# Shaping a nanobody against a bacterial SCP-2 protein

A phenylalanine on a helix, with methionines for company, marks the nanobody's site on this bacterial SCP-2 sterol transfer family protein. Every structure and outcome here is computed, and none is measured.

Target: MAVTCAEIFARMPEQFDAEVAGDWDAKVAYKIEGEGGGNWAMTVSNGSCSVAQGEVDDATATIITDCETWVGIAEGSVEPTTAFMTGKIRIEGNMADVMKAQKVIKRADA

Starting nanobody: DVQLQESGGGLVQAGGSLRLSCAASGSTNNIIALGWWRQAPGKEREFVARIALFGPTTLADSVKGRFTISIDSAENTLALQMNRLKPEDTAVYYCFARTSREYWGQGTQVTVSS

Predicted structure:
Amino acid sequence: MAVTCAEIFARMPEQFDAEVAGDWDAKVAYKIEGEGGGNWAMTVSNGSCSVAQGEVDDATATIITDCETWVGIAEGSVEPTTAFMTGKIRIEGNMADVMKAQKVIKRADA
Amino acid sequence: DVQLQESGGGLVQAGGSLRLSCAASGSTNNIIALGWWRQAPGKEREFVARIALFGPTTLADSVKGRFTISIDSAENTLALQMNRLKPEDTAVYYCFARTSREYWGQGTQVTVSS
């Protein structure tokens, strides 16, 4: 079965590490371009994580990529630093929140 | 196009603590890692700690258990908490940012007296 972008986002709360998050509260938006894409927002509050589909106007940071890249990163077939350096992942807003978001969600990478 | 400004250095007695801060400005959306390096007189610059956008947070073996690297997202600053300081920790501490290029701060002096 092929993993979809929607499935990756639906699983994101299960991959959340509350100990790493501590008392960090944030909302991070994800704009996923291309076929199978869409908009999602991750909300971390009081040691809990939820992910909802839709555009939001109160996120402090936005991660922009395409569905193929996002699936590749989740599956370990795409190296995320390379994708970022070649422009396949772009970031807007508070970079510290993006870095923290990457630490609180465990990814399947090699 | 990234500017780094360190603060928090100074003189402290052995066994004491200091907290270094680094403010990053400019084109910060391309940063893939932030960290600290240090250089003692007559020695090469050595790695202290790094926090990466992707991958693990890393500390040098010589400082593990004593130093902690963190990011304060409210202030958008990189911090280095240094505990149980030793005279051999005396050095100029440099903030470091990696994008497609490397950026360095001017450094802040840390002096640990016995």

Numbering is sequential along each chain, with no antibody scheme. The phenylalanine is target F84, initially contacted by binder I32 in the CDR1 loop and L53 and F54 in CDR2. Each candidate is made from, and compared with, the best design so far, called the baseline. Substitutions are always in the binder.

## The hydrophobic patch and its rim

Q: What does L53F do in CDR2?

A: It is predicted to weaken binding greatly. Binder L53 nestles against target F84, I91, M95, V98 and M99, whereas the candidate cannot be placed reliably. The rigid ring may be too bulky here.

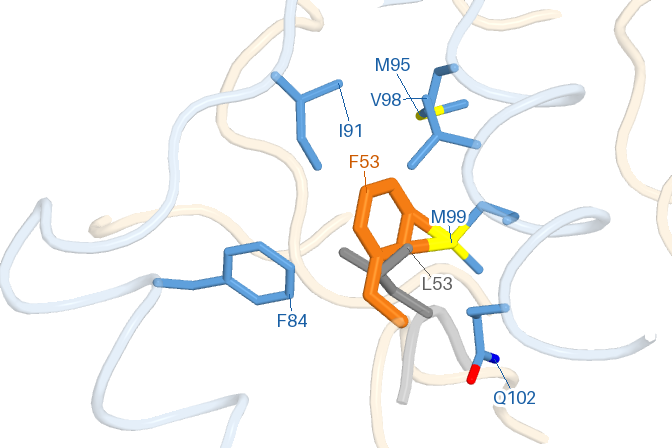
L53F beside target F84, I91, V98 and M99, with the old side chain gray, the new one orange and target residues blue. Each close-up shows one of several predicted models, with close polar atoms joined by dashes; the discussion ignores those that don't recur across predictions.

Q: How does N29W fare in CDR1?

A: The modelled interface deteriorates sharply. Binder N29 only grazes target F84, I91, E92, G93 and M95, and tryptophan leaves no dependable binding arrangement. Light contact need not mean room for a large ring.

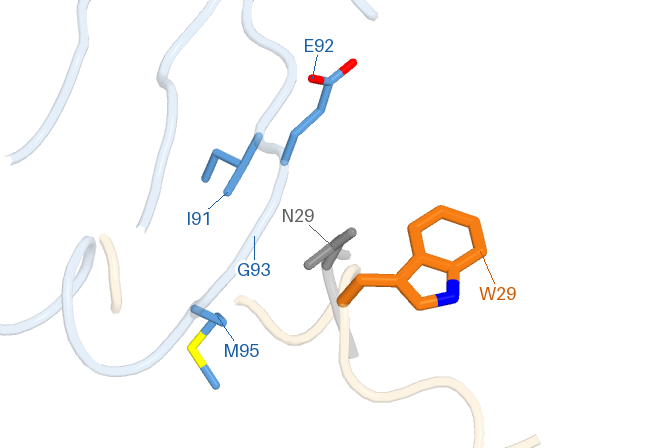
N29W beside target I91, E92, G93 and M95.

Q: What about T28Y+I31V?

A: Predicted binding is much reduced. Both original CDR1 residues brush target M95, and I31 also brushes target F84. The candidate's placement is uncertain, so contacts cannot explain the loss.

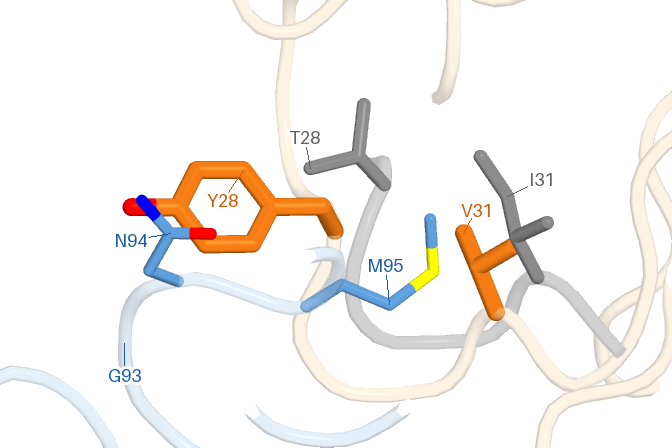
T28Y+I31V near target G93, N94 and M95.

Q: What happens with I31L+G55R?

A: This candidate is far inferior by the score. It reshapes a CDR1 side chain near target M95 and replaces a CDR2 glycine whose backbone hydrogen-bonds to target K103. No reliable complex emerges, and either substitution could be responsible.

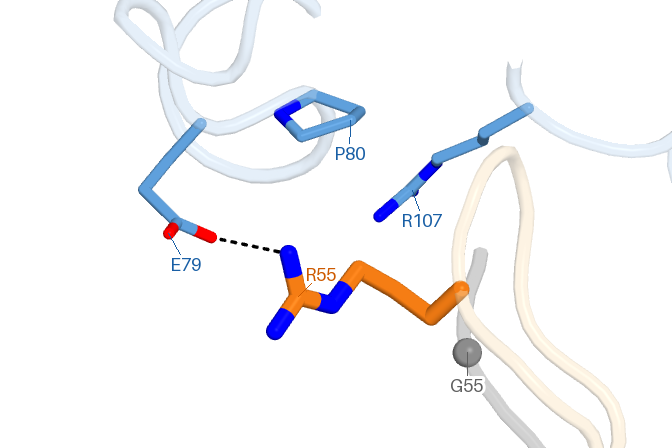
G55R near target E79, P80 and R107.

## CDR1 beside target F84 and M95

Q: What is the effect of N30T?

A: Predicted binding is essentially unchanged. Both small polar side chains merely skim target F84, and the baseline keeps asparagine.

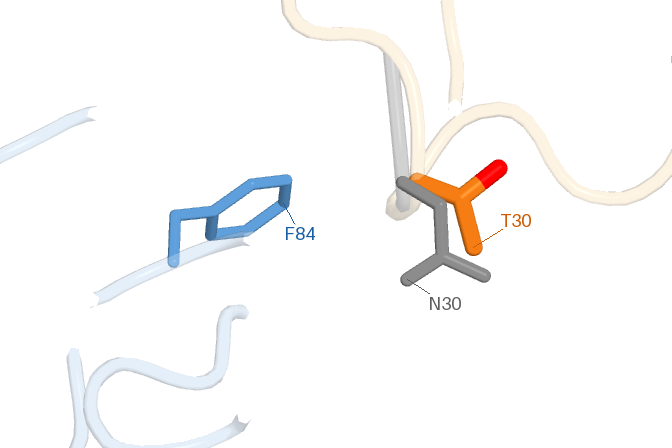
N30T beside target F84.

Q: How does I31V do alone?

A: The modelled interface deteriorates. The smaller valine settles against target M95, which isoleucine only brushes, and binder F54 gains contact with target I89. These gains do not explain the decline. The starting design remains the baseline.

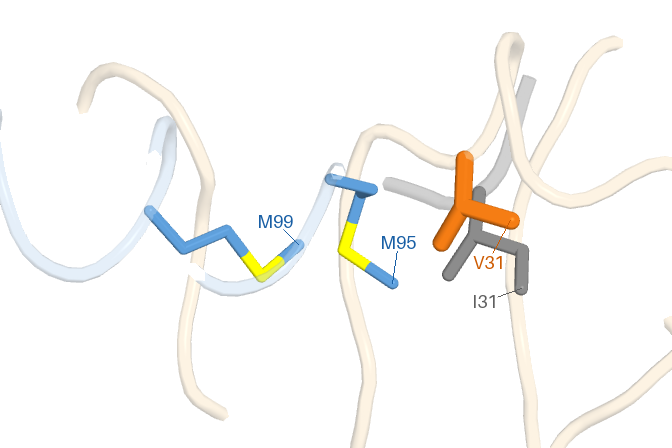
I31V beside target M95 and M99.

## The loops along the target's helices

Q: What does T57W do in CDR2?

A: It is predicted to strengthen binding and enters the baseline. Threonine hardly reaches target K103, while tryptophan lies against both M99 and K103. Its broad ring probably suits the methionine and the lysine's hydrocarbon stem. Binder framework residue I71 also gains packing and a backbone hydrogen bond with target K100.

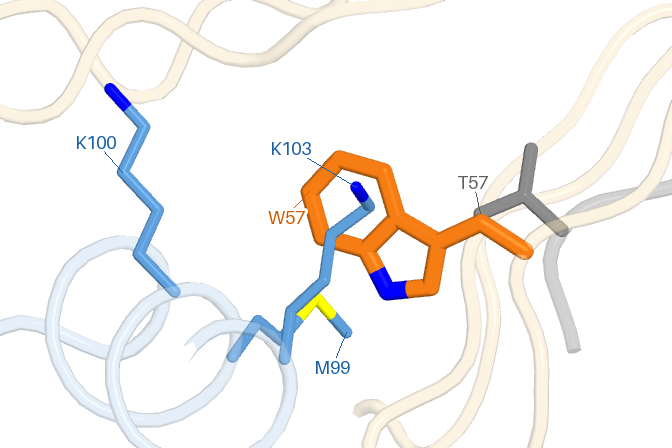
T57W beside target M99, K100 and K103.

Q: How does I32Y+A33E fare in CDR1?

A: The modelled interface improves, and both substitutions are carried forward. Binder Y32 keeps isoleucine's contacts with target F84 and M85 and adds T81, while position 33 still only grazes target M99. Tyrosine's longer reach may help, but the two effects are not separated.

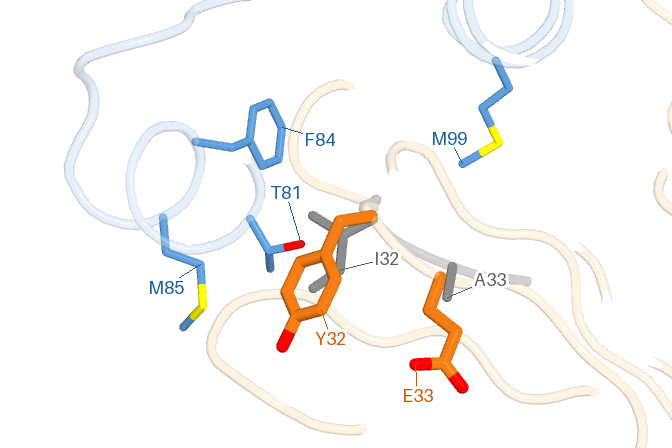
I32Y+A33E near target T81, F84, M85 and M99.

Q: What follows from N29D+L53V+G55R?

A: Predicted binding is improved, and all three join the baseline. Where asparagine makes only glancing contact, binder D29 rests on target E92 and hydrogen-bonds to the G93 backbone. Binder V53 keeps leucine's contacts with target F84, V98 and M99, trading I91 for Q102. Binder G55 by now has no steady partner, whereas R55 lies against target P80 and hydrogen-bonds to T81.

Elsewhere, binder N30 gains hydrogen bonds to the target I91 backbone, binder A24 meets target M95, and binder Y32 leaves target M85. The loops may be settling into a closer fit, though no single substitution can be credited. G55R also appears in the unsuccessful pairing with I31L, so that result does not rule out arginine here.

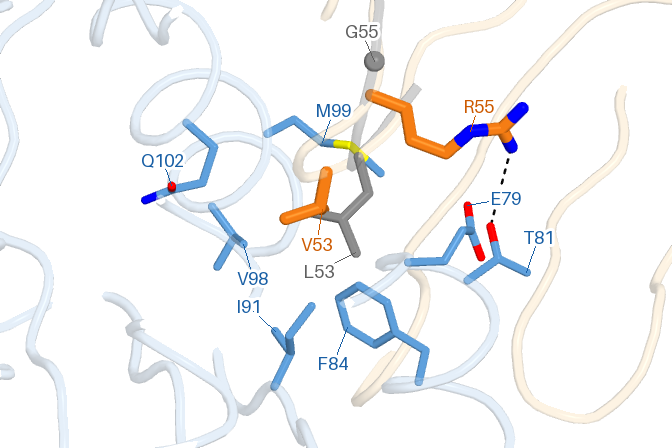
L53V+G55R among target T81, F84, V98, M99 and Q102.

## Nonpolar contacts around target F84, M95 and M99

Q: What does Y32F+L34P do?

A: Predicted binding falls steeply. Binder F32 keeps target T81 and F84 and regains M85. However, binder L34 contacts target M95 and M99, and proline retains only M99. Binder A24 and N76 lose target M95 too. Proline may distort the backbone supporting these contacts, though it is not tested alone.

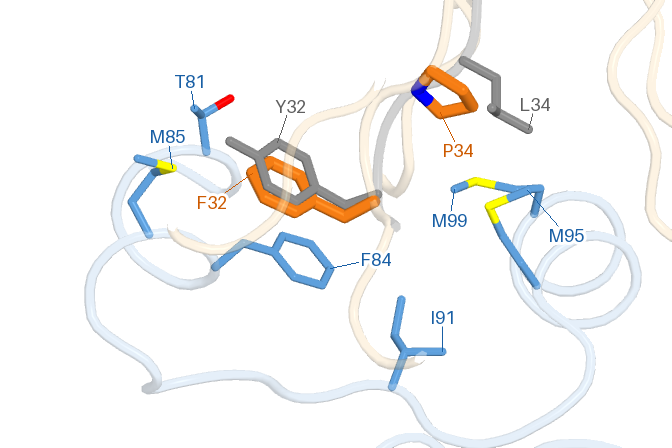
Y32F+L34P near target T81, F84, M85, M95 and M99.

Q: And L34V+F54Y?

A: The pair is far inferior by the score. The shorter valine scarcely reaches target M95 and M99, and binder A24 loses M95. Binder Y54 keeps phenylalanine's target neighbours: W70, I73, P80, F84, I89 and Q102. Looser methionine packing, a hydroxyl in a largely nonpolar pocket, or both could be the cause.

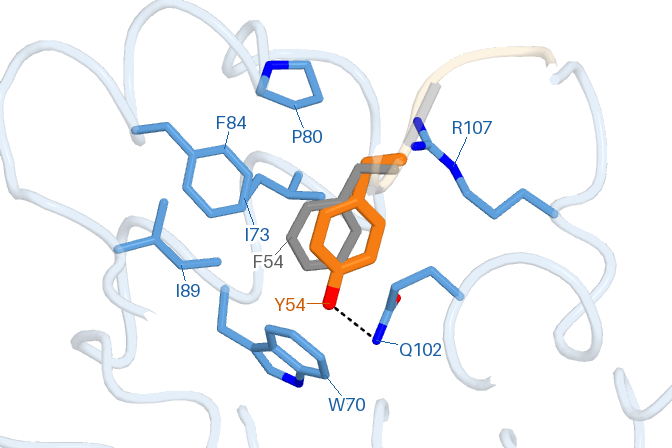
F54Y among target W70, I73, P80, F84, I89 and Q102.

Q: How does I31V fare on this baseline?

A: Predicted binding is about the same, so I31 stays. Either side chain rests on target M95. Binder T28 gains contact with M95, while binder N76 loses its hydrogen bond to the target A96 backbone. The same substitution is unfavorable in the starting design, suggesting that its effect depends on its surroundings.

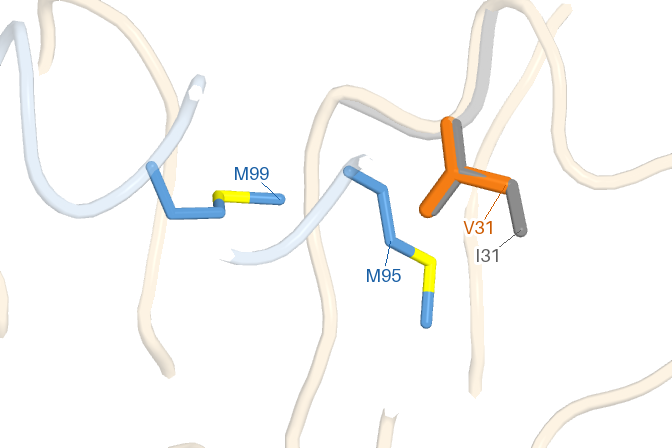
I31V next to target M95 and M99.

## The target's strand edge

Q: What happens with D29G?

A: The modelled interface deteriorates severely. Glycine gives up aspartate's packing on target E92 and hydrogen bond to G93, only skimming I91 and E92. Binder N30 loses its hydrogen bonds to target I91, and binder A24 loses target M95. Aspartate probably helps hold this stretch of CDR1 against the strand, which flexible glycine does poorly.

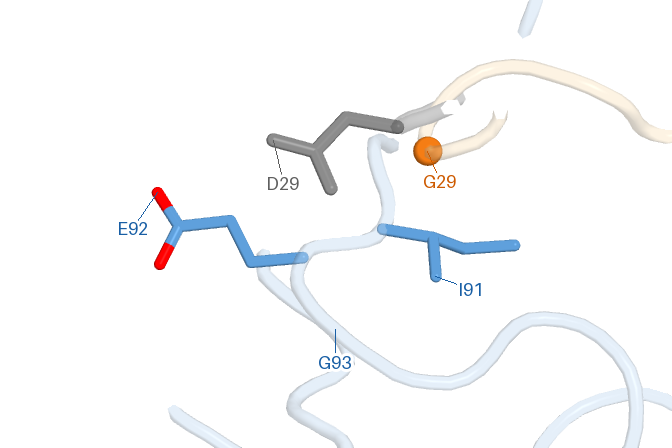
D29G beside target I91, E92 and G93.

## The CDR2 pocket and surrounding contacts

Q: What is the effect of V53E+F54Y?

A: The pair is predicted to weaken binding greatly. Binder V53 and F54 occupy mostly hydrophobic surroundings around target F84, and the candidate has no trustworthy placement. Burying glutamate's charge is a plausible cost, although tyrosine may contribute.

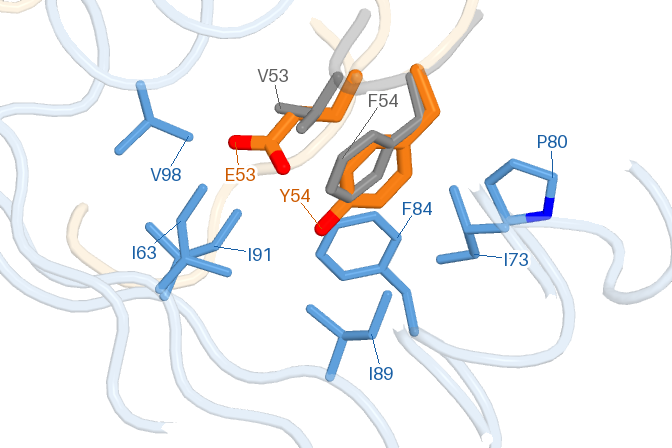
V53E+F54Y laid onto the baseline's pose, near target I73, P80, F84, I89, I91 and V98.

Q: What about Y32F+F54Y?

A: Predicted binding is reduced. Binder F32 adds target M85 to its contacts, Y54 stays in the pocket and hydrogen-bonds to target Q102, and binder I71 gains target M99. The added contacts do not account for the result. Removing water from the new hydroxyl may cost more than its bond returns, or the hydroxyl lost at position 32 may matter.

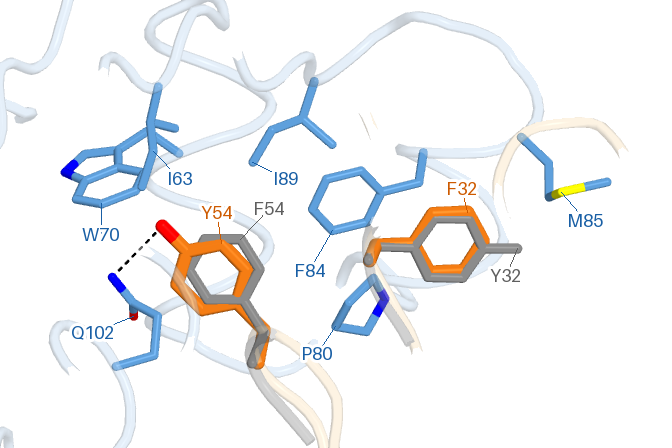
Y32F+F54Y near target W70, P80, F84, M85, I89 and Q102.

Q: How does D29E+Y32D+I51V fare?

A: It is markedly inferior by the score. Binder E29 preserves the hydrogen bond to target G93, and V51 still contacts target M99. Binder D32 keeps target F84 but loses T81. Binder N30 also loses its backbone pairing with target I91, while binder A24 and R55 lose packing on target M95 and P80, respectively. A charge beside target F84, or a longer side chain at binder position 29, may unsettle the loops.

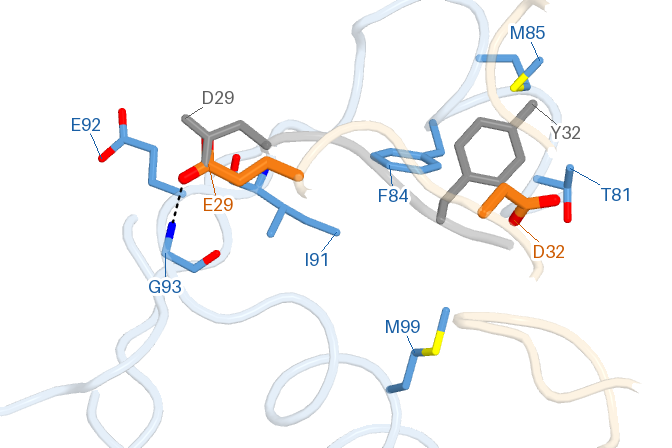
D29E+Y32D near target T81, F84, I91, E92 and G93.

Q: What does F54Y+W57E do?

A: Predicted binding is greatly reduced. Binder E57 forms a salt bridge with target K103 in place of tryptophan's packing on M99 and K103. Binder Y54 gains a backbone hydrogen bond to target Q102 but loses I89. Binder I51 leaves target M99, binder R55 leaves target P80, and binder I71 gains target M99 while losing its hydrogen bond to K100. The salt bridge may be poor compensation for the ring, though F54Y could share the blame.

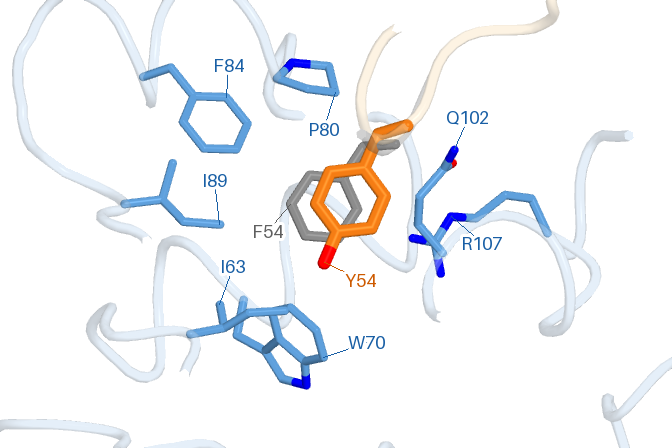
F54Y among target W70, P80, F84, I89 and Q102.

## The whole interface

The best design carries N29D+I32Y+A33E+L53V+G55R+T57W. It is far superior to the start by the score, and its interface is predicted with confidence.

Final nanobody: DVQLQESGGGLVQAGGSLRLSCAASGSTDNIYELGWWRQAPGKEREFVARIAVFRPWTLADSVKGRFTISIDSAENTLALQMNRLKPEDTAVYYCFARTSREYWGQGTQVTVSS

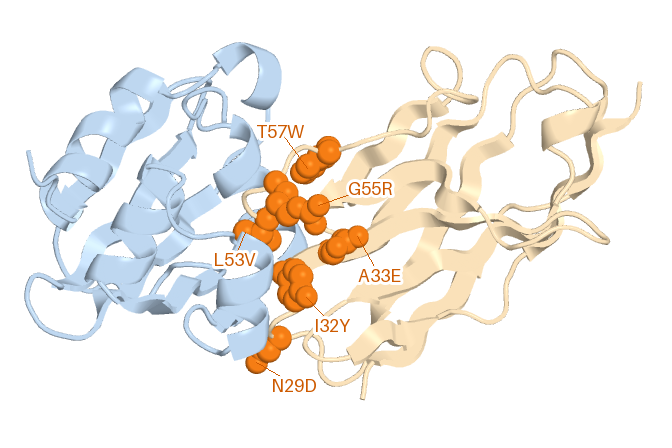
The final complex, with the target pale blue, the binder pale orange and side chains that differ from the start as orange spheres.

The predictions favor a hydrophobic centre with hydrogen bonds around it. In CDR2, that means a compact aliphatic residue at 53, phenylalanine at 54 beside target W70 and F84, and tryptophan at 57 across target M99 and K103. In CDR1, it means tyrosine at 32 against target T81 and F84, and leucine at 34 reaching target M95 and M99. At the edges, the favored design bonds binder D29 and N30 to the target backbone and binder R55 to target T81, with further hydrogen bonds from its framework residues I71, S73 and N76.

The predictions disfavor phenylalanine at binder position 53, and tryptophan or glycine at 29. On evidence from combinations only, they also discourage proline or valine at 34, tyrosine at 54, and acidic side chains at 32, 53 or 57.